# Nanobody substitutions against a DUF3024 domain-containing protein

Target, a DUF3024 domain-containing protein: MKDDEIIMRIETFDAANGGGVGWYEDKGAYHLYLLETEAPIARLKPVGTRDDVRLGYWSHRRQWEDIDDMGGCVLPLDQALDHIAENSIFWTWT

Starting nanobody, numbered sequentially along the chain: EVQLVESGGGLVQPGGSLRLSCAASGFTFSRYVMSWVRQAPGKGLEWIGRIYPKFKTSYNPSLQSLVTISRDNSKNTLYLQMNSLRAEDTATYYCARDSGYPGGYFYYWGQGTTVTVSS

This is the structural model for those sequences.
Amino acid sequence: MKDDEIIMRIETFDAANGGGVGWYEDKGAYHLYLLETEAPIARLKPVGTRDDVRLGYWSHRRQWEDIDDMGGCVLPLDQALDHIAENSIFWTWT
Amino acid sequence: EVQLVESGGGLVQPGGSLRLSCAASGFTFSRYVMSWVRQAPGKGLEWIGRIYPKFKTSYNPSLQSLVTISRDNSKNTLYLQMNSLRAEDTATYYCARDSGYPGGYFYYWGQGTTVTVSS
Repeated sequence: MKDDEIIMRIETFDAANGGGVGWYEDKGAYHLYLLETEAPIARLKPVGTRDDVRLGYWSHRRQWEDIDDMGGCVLPLDQALDHIAENSIFWTWT
Repeated sequence: EVQLVESGGGLVQPGGSLRLSCAASGFTFSRYVMSWVRQAPGKGLEWIGRIYPKFKTSYNPSLQSLVTISRDNSKNTLYLQMNSLRAEDTATYYCARDSGYPGGYFYYWGQGTTVTVSS
């Protein structure tokens, strides 16, 4: 998946969920944060050439950790975005 | 290879203004959080502020009235506008690529540009 497509899908996700989520790249991963507070929300690291991403959250250990309640931390981008919207772990620091 | 080169430093009188530039290369500048940091002689590093790809800025509260950070993504250039300068603003000013998250490191730094505020 091309980088501009990933950014567009992140921005579409944000608009559909009321706005207020920013993004940036660091070390090949896309990071989501809350615009109002700068609180970290999620990390989406592309894996391979399809739309699969490794999904991470900002933990109480002050580090990015892979979400492991899905039997693995790699899933299609739209599913990762759905999990971000639906799981409070991504919103702990907002 | 990531390179960051600051420029625009020099001697300025108290009350004066100065704009610093940082030319970036070796990465997709428009997608990264960028920061300015300074170090006064004999002092530790002081974070000035950051700017995100979508132009949100966040500043050190003690410096917010002094500085404005901007970026020109088409020129791969980061800017620091400083106004109403005082002697305590004498420092070496660095641009850095910011990891964007709490406790993250600035792995890539420029060489710095020196600002001297003196009458």

Every structure and binding effect described here was computed rather than measured.

## Round 1: V33D and S58N

With V33D and S58N together, the nanobody ranked far worse than the start. V33 in CDR1 had rested against target Y24, and S58 in CDR2 had hydrogen-bonded to target E38. The variant could not be placed reliably on the target. Burying a carboxylate against an aromatic ring was plausibly costly, but either substitution could have been responsible.

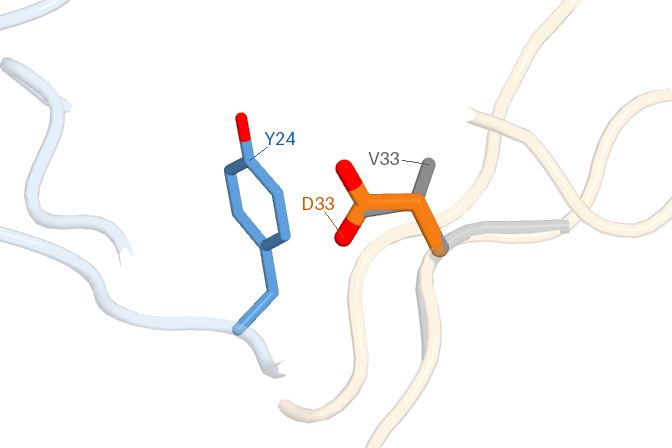
V33D laid onto the earlier pose beside target Y24, with the old side chain gray, the new one orange and the target blue. Here and below, any dashes link polar atoms that lie close in one sampled model; only those that persist from model to model count as bonds in the text.

## Round 2: S99R and Y101N

The CDR3 pair S99R and Y101N brought a large predicted loss. Both original residues had hydrogen bonds to target Y24 involving backbone atoms, and the Y101 ring lay against target H31, W58 and W64. No dependable binding mode emerged, so crowding by arginine and loss of the ring both remained possible causes.

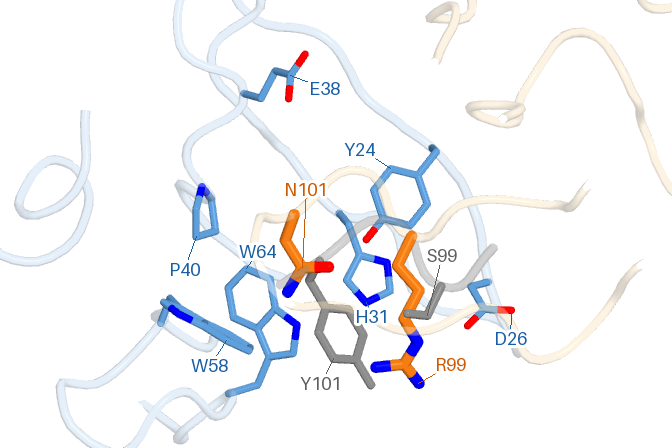
S99R and Y101N with target Y24, H31, W58 and W64.

## Round 3: R31K and R50K

Computed binding fell sharply with R31K and R50K. R31 in CDR1 had formed salt bridges with target D3 and E25 while touching I7 and W23, and R50 in CDR2 had paired with target E38. Although both charges were preserved, the complex became uncertain, suggesting that arginine's reach or broad guanidinium group mattered at one or both sites.

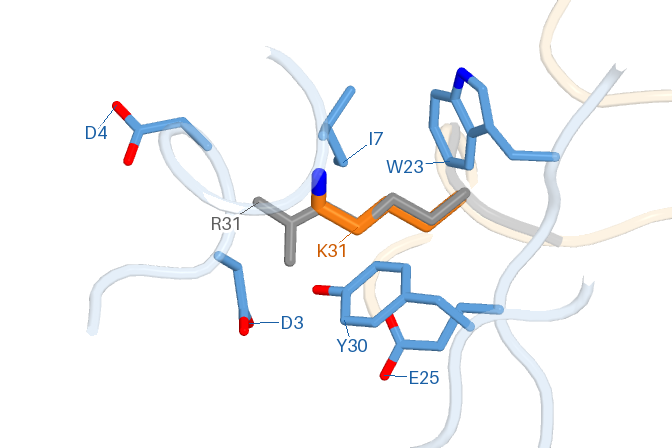
R31K overlaid on the earlier pose, with target D3, I7, W23 and E25.

## Round 4: F55G

F55G in CDR2 was far inferior by the score. F55 had no persistent contact with the target, and the variant had no reliable placement, so contacts did not explain the result. Glycine may have loosened the loop that presented the neighbouring binding residues.

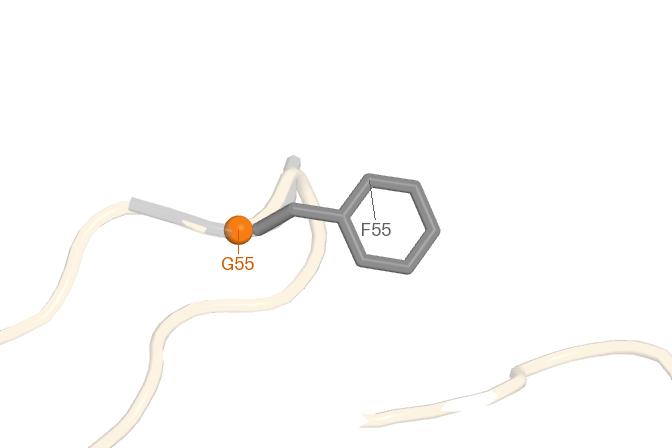
F55G, with no target residue near enough to draw.

## Round 5: K56F and P102M

K56F with P102M ranked about the same as the start and was not kept. In CDR2, F56 still touched target L35 and E38 but lacked lysine's hydrogen bond to the L35 backbone. In CDR3, M102 took over proline's contacts with target P40 and W58. Nearby, nanobody Y101 traded target H31 and W58 for E38, and G100 lost its backbone hydrogen bond to target Y24.

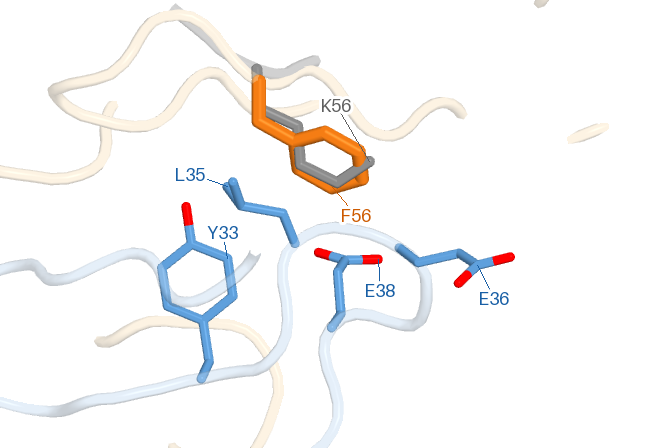
K56F with target Y33, L35, E36 and E38.

## Round 6: Y32R

The Y32R variant was predicted to bind far worse. Y32 in CDR1 had lain against target E25. An arginine might seem a natural partner for that glutamate, yet no trustworthy complex resulted. The ring's shape, or its support of the loop, probably mattered more than a complementary charge.

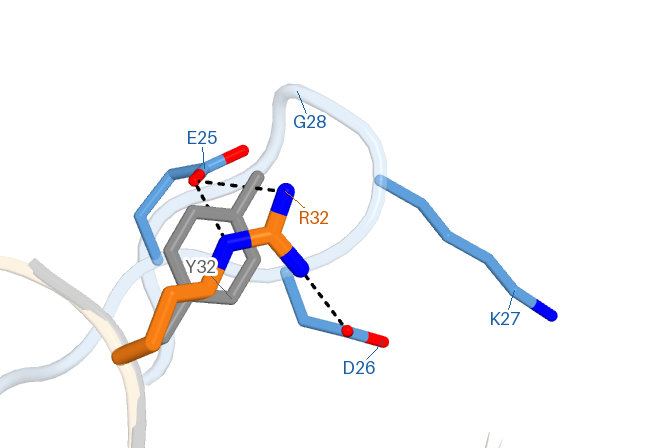
Y32R with target E25, D26 and K27.

## Round 7: Y52T and F106S

Combining Y52T and F106S sent computed binding steeply down. Y52 in CDR2 had nestled against target Y24, Y33 and E38 and hydrogen-bonded to E38, whereas F106 in CDR3 had no lasting target contact. The variant's position was unresolved. Y52T was the likelier cause, though this pair could not establish that.

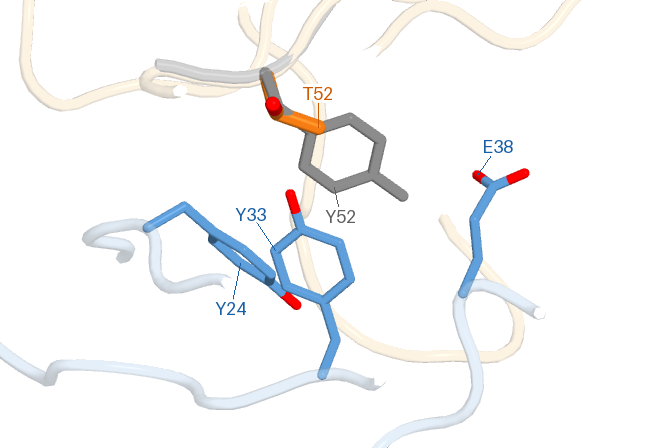
Y52T superimposed on the earlier pose, with target Y24, Y33 and E38.

## Round 8: K56D

K56D ranked far worse. Lysine had contacted target L35 and E38 and donated a hydrogen bond to the L35 backbone. The variant gave no reliable complex, but aspartate cannot donate that bond, and its charge was probably repelled by target E36 and E38.

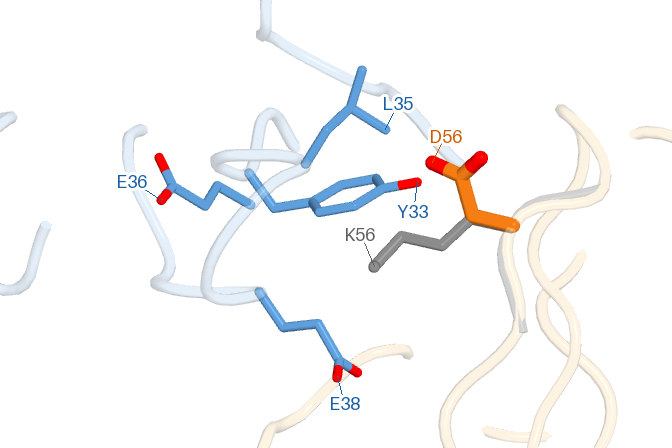
K56D laid onto the earlier pose, with target L35, E36 and E38.

## Round 9: R31N and S58T

A large predicted loss followed R31N and S58T, leaving the start as the best design so far. Asparagine could not reproduce the salt bridges from R31 to target D3 and E25. Threonine kept a hydroxyl, but its extra methyl may have disturbed the hydrogen bond from S58 to target E38. The new contacts were uncertain, and the effects could not be separated.

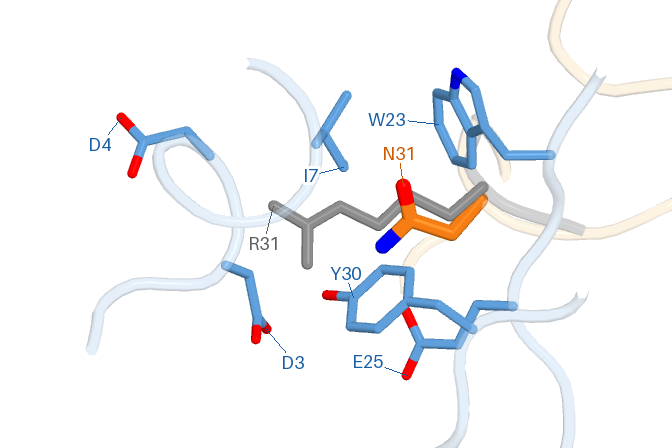
R31N overlaid on the earlier pose, with target D3, D4, W23 and E25.

## Round 10: K56N

K56N ranked far better and was carried forward as the best design so far. N56 still touched target L35, gave up lysine's bond to that backbone and its contact with target E38, and hydrogen-bonded to target Y33. Since phenylalanine had changed little in its pair and the similarly sized aspartate had fared far worse, a short, neutral hydrogen-bonding group appeared to suit this acidic neighbourhood.

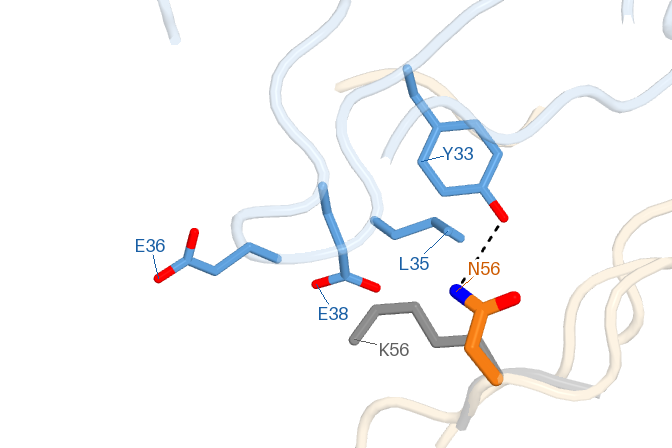
K56N with target Y33, L35, E36 and E38.

## Round 11: Y52H

Added to the K56N design, Y52H was far inferior by the score. Tyrosine had spanned target Y24, Y33 and E38, whereas the histidine variant could not be positioned with confidence. Its smaller, more polar ring presumably could not both fill that space and reach E38 for a hydrogen bond.

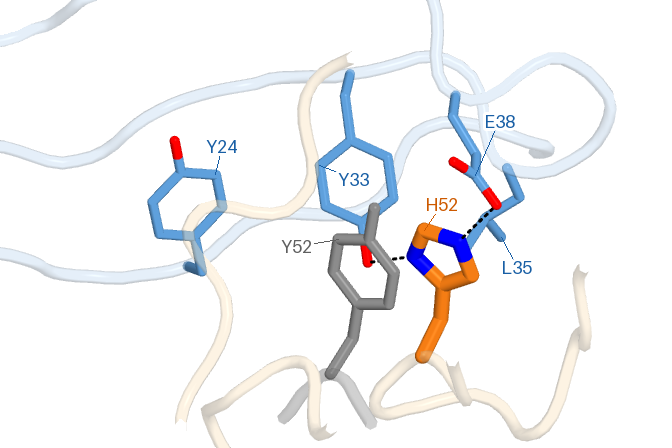
Y52H with target Y24, Y33 and E38.

## Round 12: Y101M

Y101M left computed binding essentially unchanged and was not retained. Methionine stayed against target W58 but lost the contacts with target H31 and W64 and the backbone hydrogen bond to Y24. A hydrophobic side chain reaching W58 seemed sufficient here.

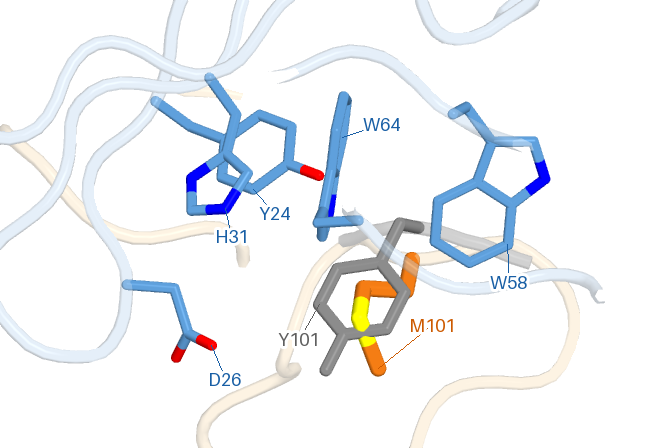
Y101M with target Y24, H31, W58 and W64.

## Round 13: Y105E

Y105E in CDR3 ranked about level with the best design so far and was set aside. Neither side chain engaged the target steadily, which probably explained the tolerance. Elsewhere, nanobody K54 lost contact with target W23 at no evident cost.

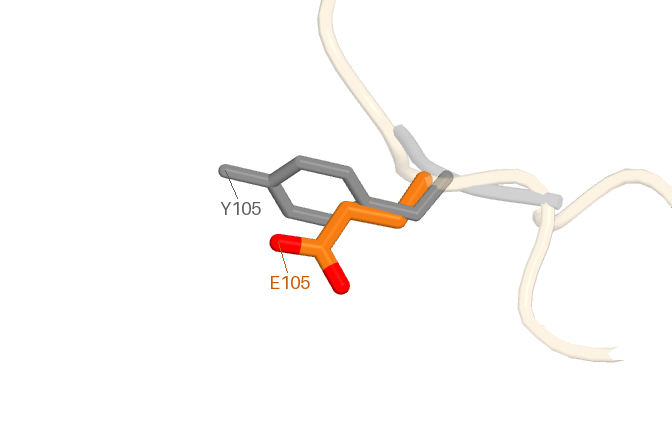
Y105E, with no target residue close enough to show.

## Round 14: Y52T

On its own, Y52T produced a large predicted loss. No reliable complex was obtained, and threonine was presumably too short to replace the ring against target Y24 and Y33 or the hydrogen bond to E38. This substitution could therefore have accounted for round 7, although the effect of F106S remained unknown.

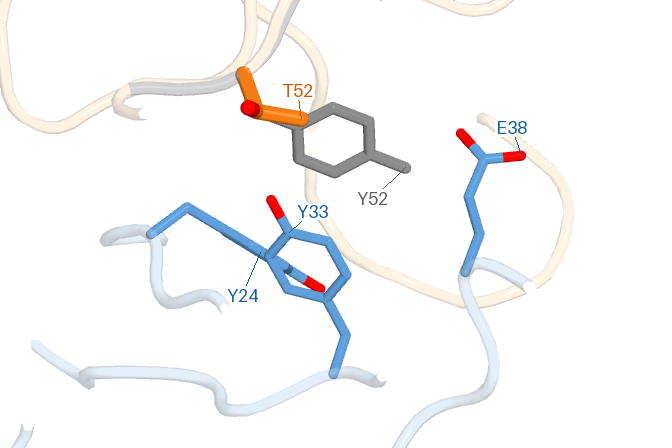
Y52T laid onto the earlier pose, with target Y24, Y33 and E38.

## Round 15: G100T

Computed binding went down with G100T in CDR3. Glycine had made a backbone hydrogen bond to target Y24, and threonine both hydrogen-bonded to that residue and leaned against it. However, nanobody Y101 lost its own bond to Y24, and P102 left target P40. The branched side chain may have distorted the loop enough to outweigh its added contact.

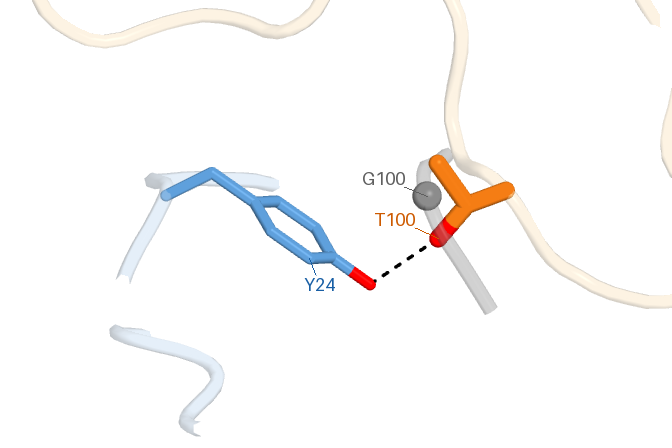
G100T beside target Y24.

## Round 16: R31G

R31G ranked worse than the K56N design. Glycine preserved the main-chain hydrogen bond with target E25 but gave up the salt bridges to target D3, D4 and E25 and the packing against I7 and W23. Nanobody Y32 also lost its hydrogen bond to E25. The drop was milder than in rounds 3 and 9, hinting that R50K and S58T had contributed there, although those variants also lacked N56.

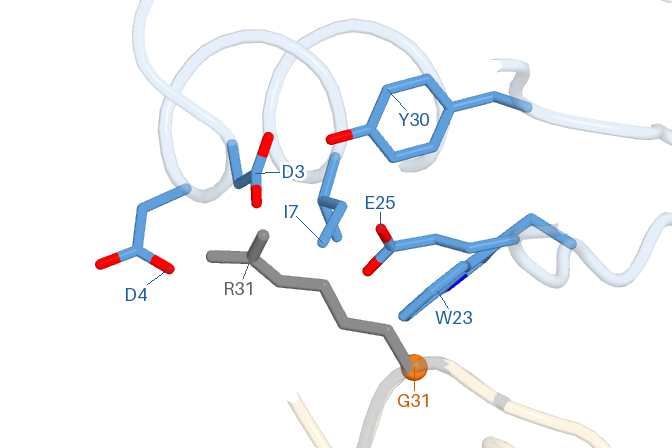
R31G with target D3, D4, I7, W23 and E25.

## Round 17: G103P and Y107D

With G103P and Y107D in CDR3, the nanobody was predicted to bind better, and both were kept. Position 103 made no stable target contact before or after. Y107 had touched and hydrogen-bonded to target K27, whereas D107 sat near the like-charged target D26. Nanobody Y101 gained target P40 but lost W64, P102 lost P40, and G100 lost its bond to target Y24. These contacts did not explain the gain. Proline may have stiffened the loop, but neither substitution was tested alone.

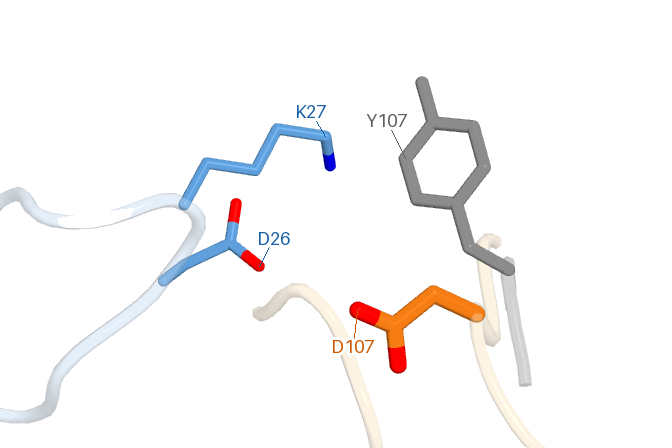
Y107D with target D26 and K27.

## The design with K56N, G103P and Y107D

The best design overall ranked far better than the start and had a confidently predicted interface.

Final sequence: EVQLVESGGGLVQPGGSLRLSCAASGFTFSRYVMSWVRQAPGKGLEWIGRIYPKFNTSYNPSLQSLVTISRDNSKNTLYLQMNSLRAEDTATYYCARDSGYPPGYFDYWGQGTTVTVSS

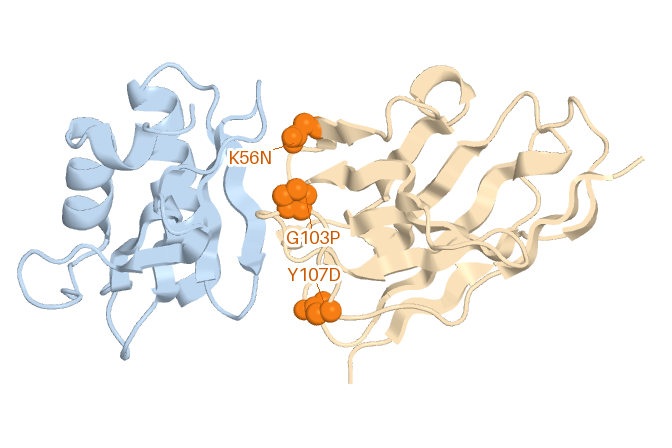
The whole final complex, with the target pale blue, the nanobody pale orange and the side chains that differ from the start as orange spheres.

## What this target wants from a binder

The predictions favored a CDR2 fitted to target Y24, Y33, L35 and E38. The clearest preferences were tyrosine at nanobody position 52, for aromatic packing and a hydrogen bond to E38, and neutral asparagine at 56, bonded to Y33. In CDR1 they favored arginine at 31, facing the target's acidic D3, D4 and E25, and tyrosine at 32. Nanobody V33 against target Y24, and R50 and S58 bonded to target E38, also looked worth preserving, though each was changed only in a pair.

CDR3 was more permissive, accepting methionine at 101 or 102 against target W58 and glutamate at 105. The predictions favored glycine over threonine at 100, and P103 with D107 as a pair. They argued against a negative charge at 56, smaller side chains at 52, arginine at 32, and glycine at 31 or 55, even though F55 made no steady contact with the target.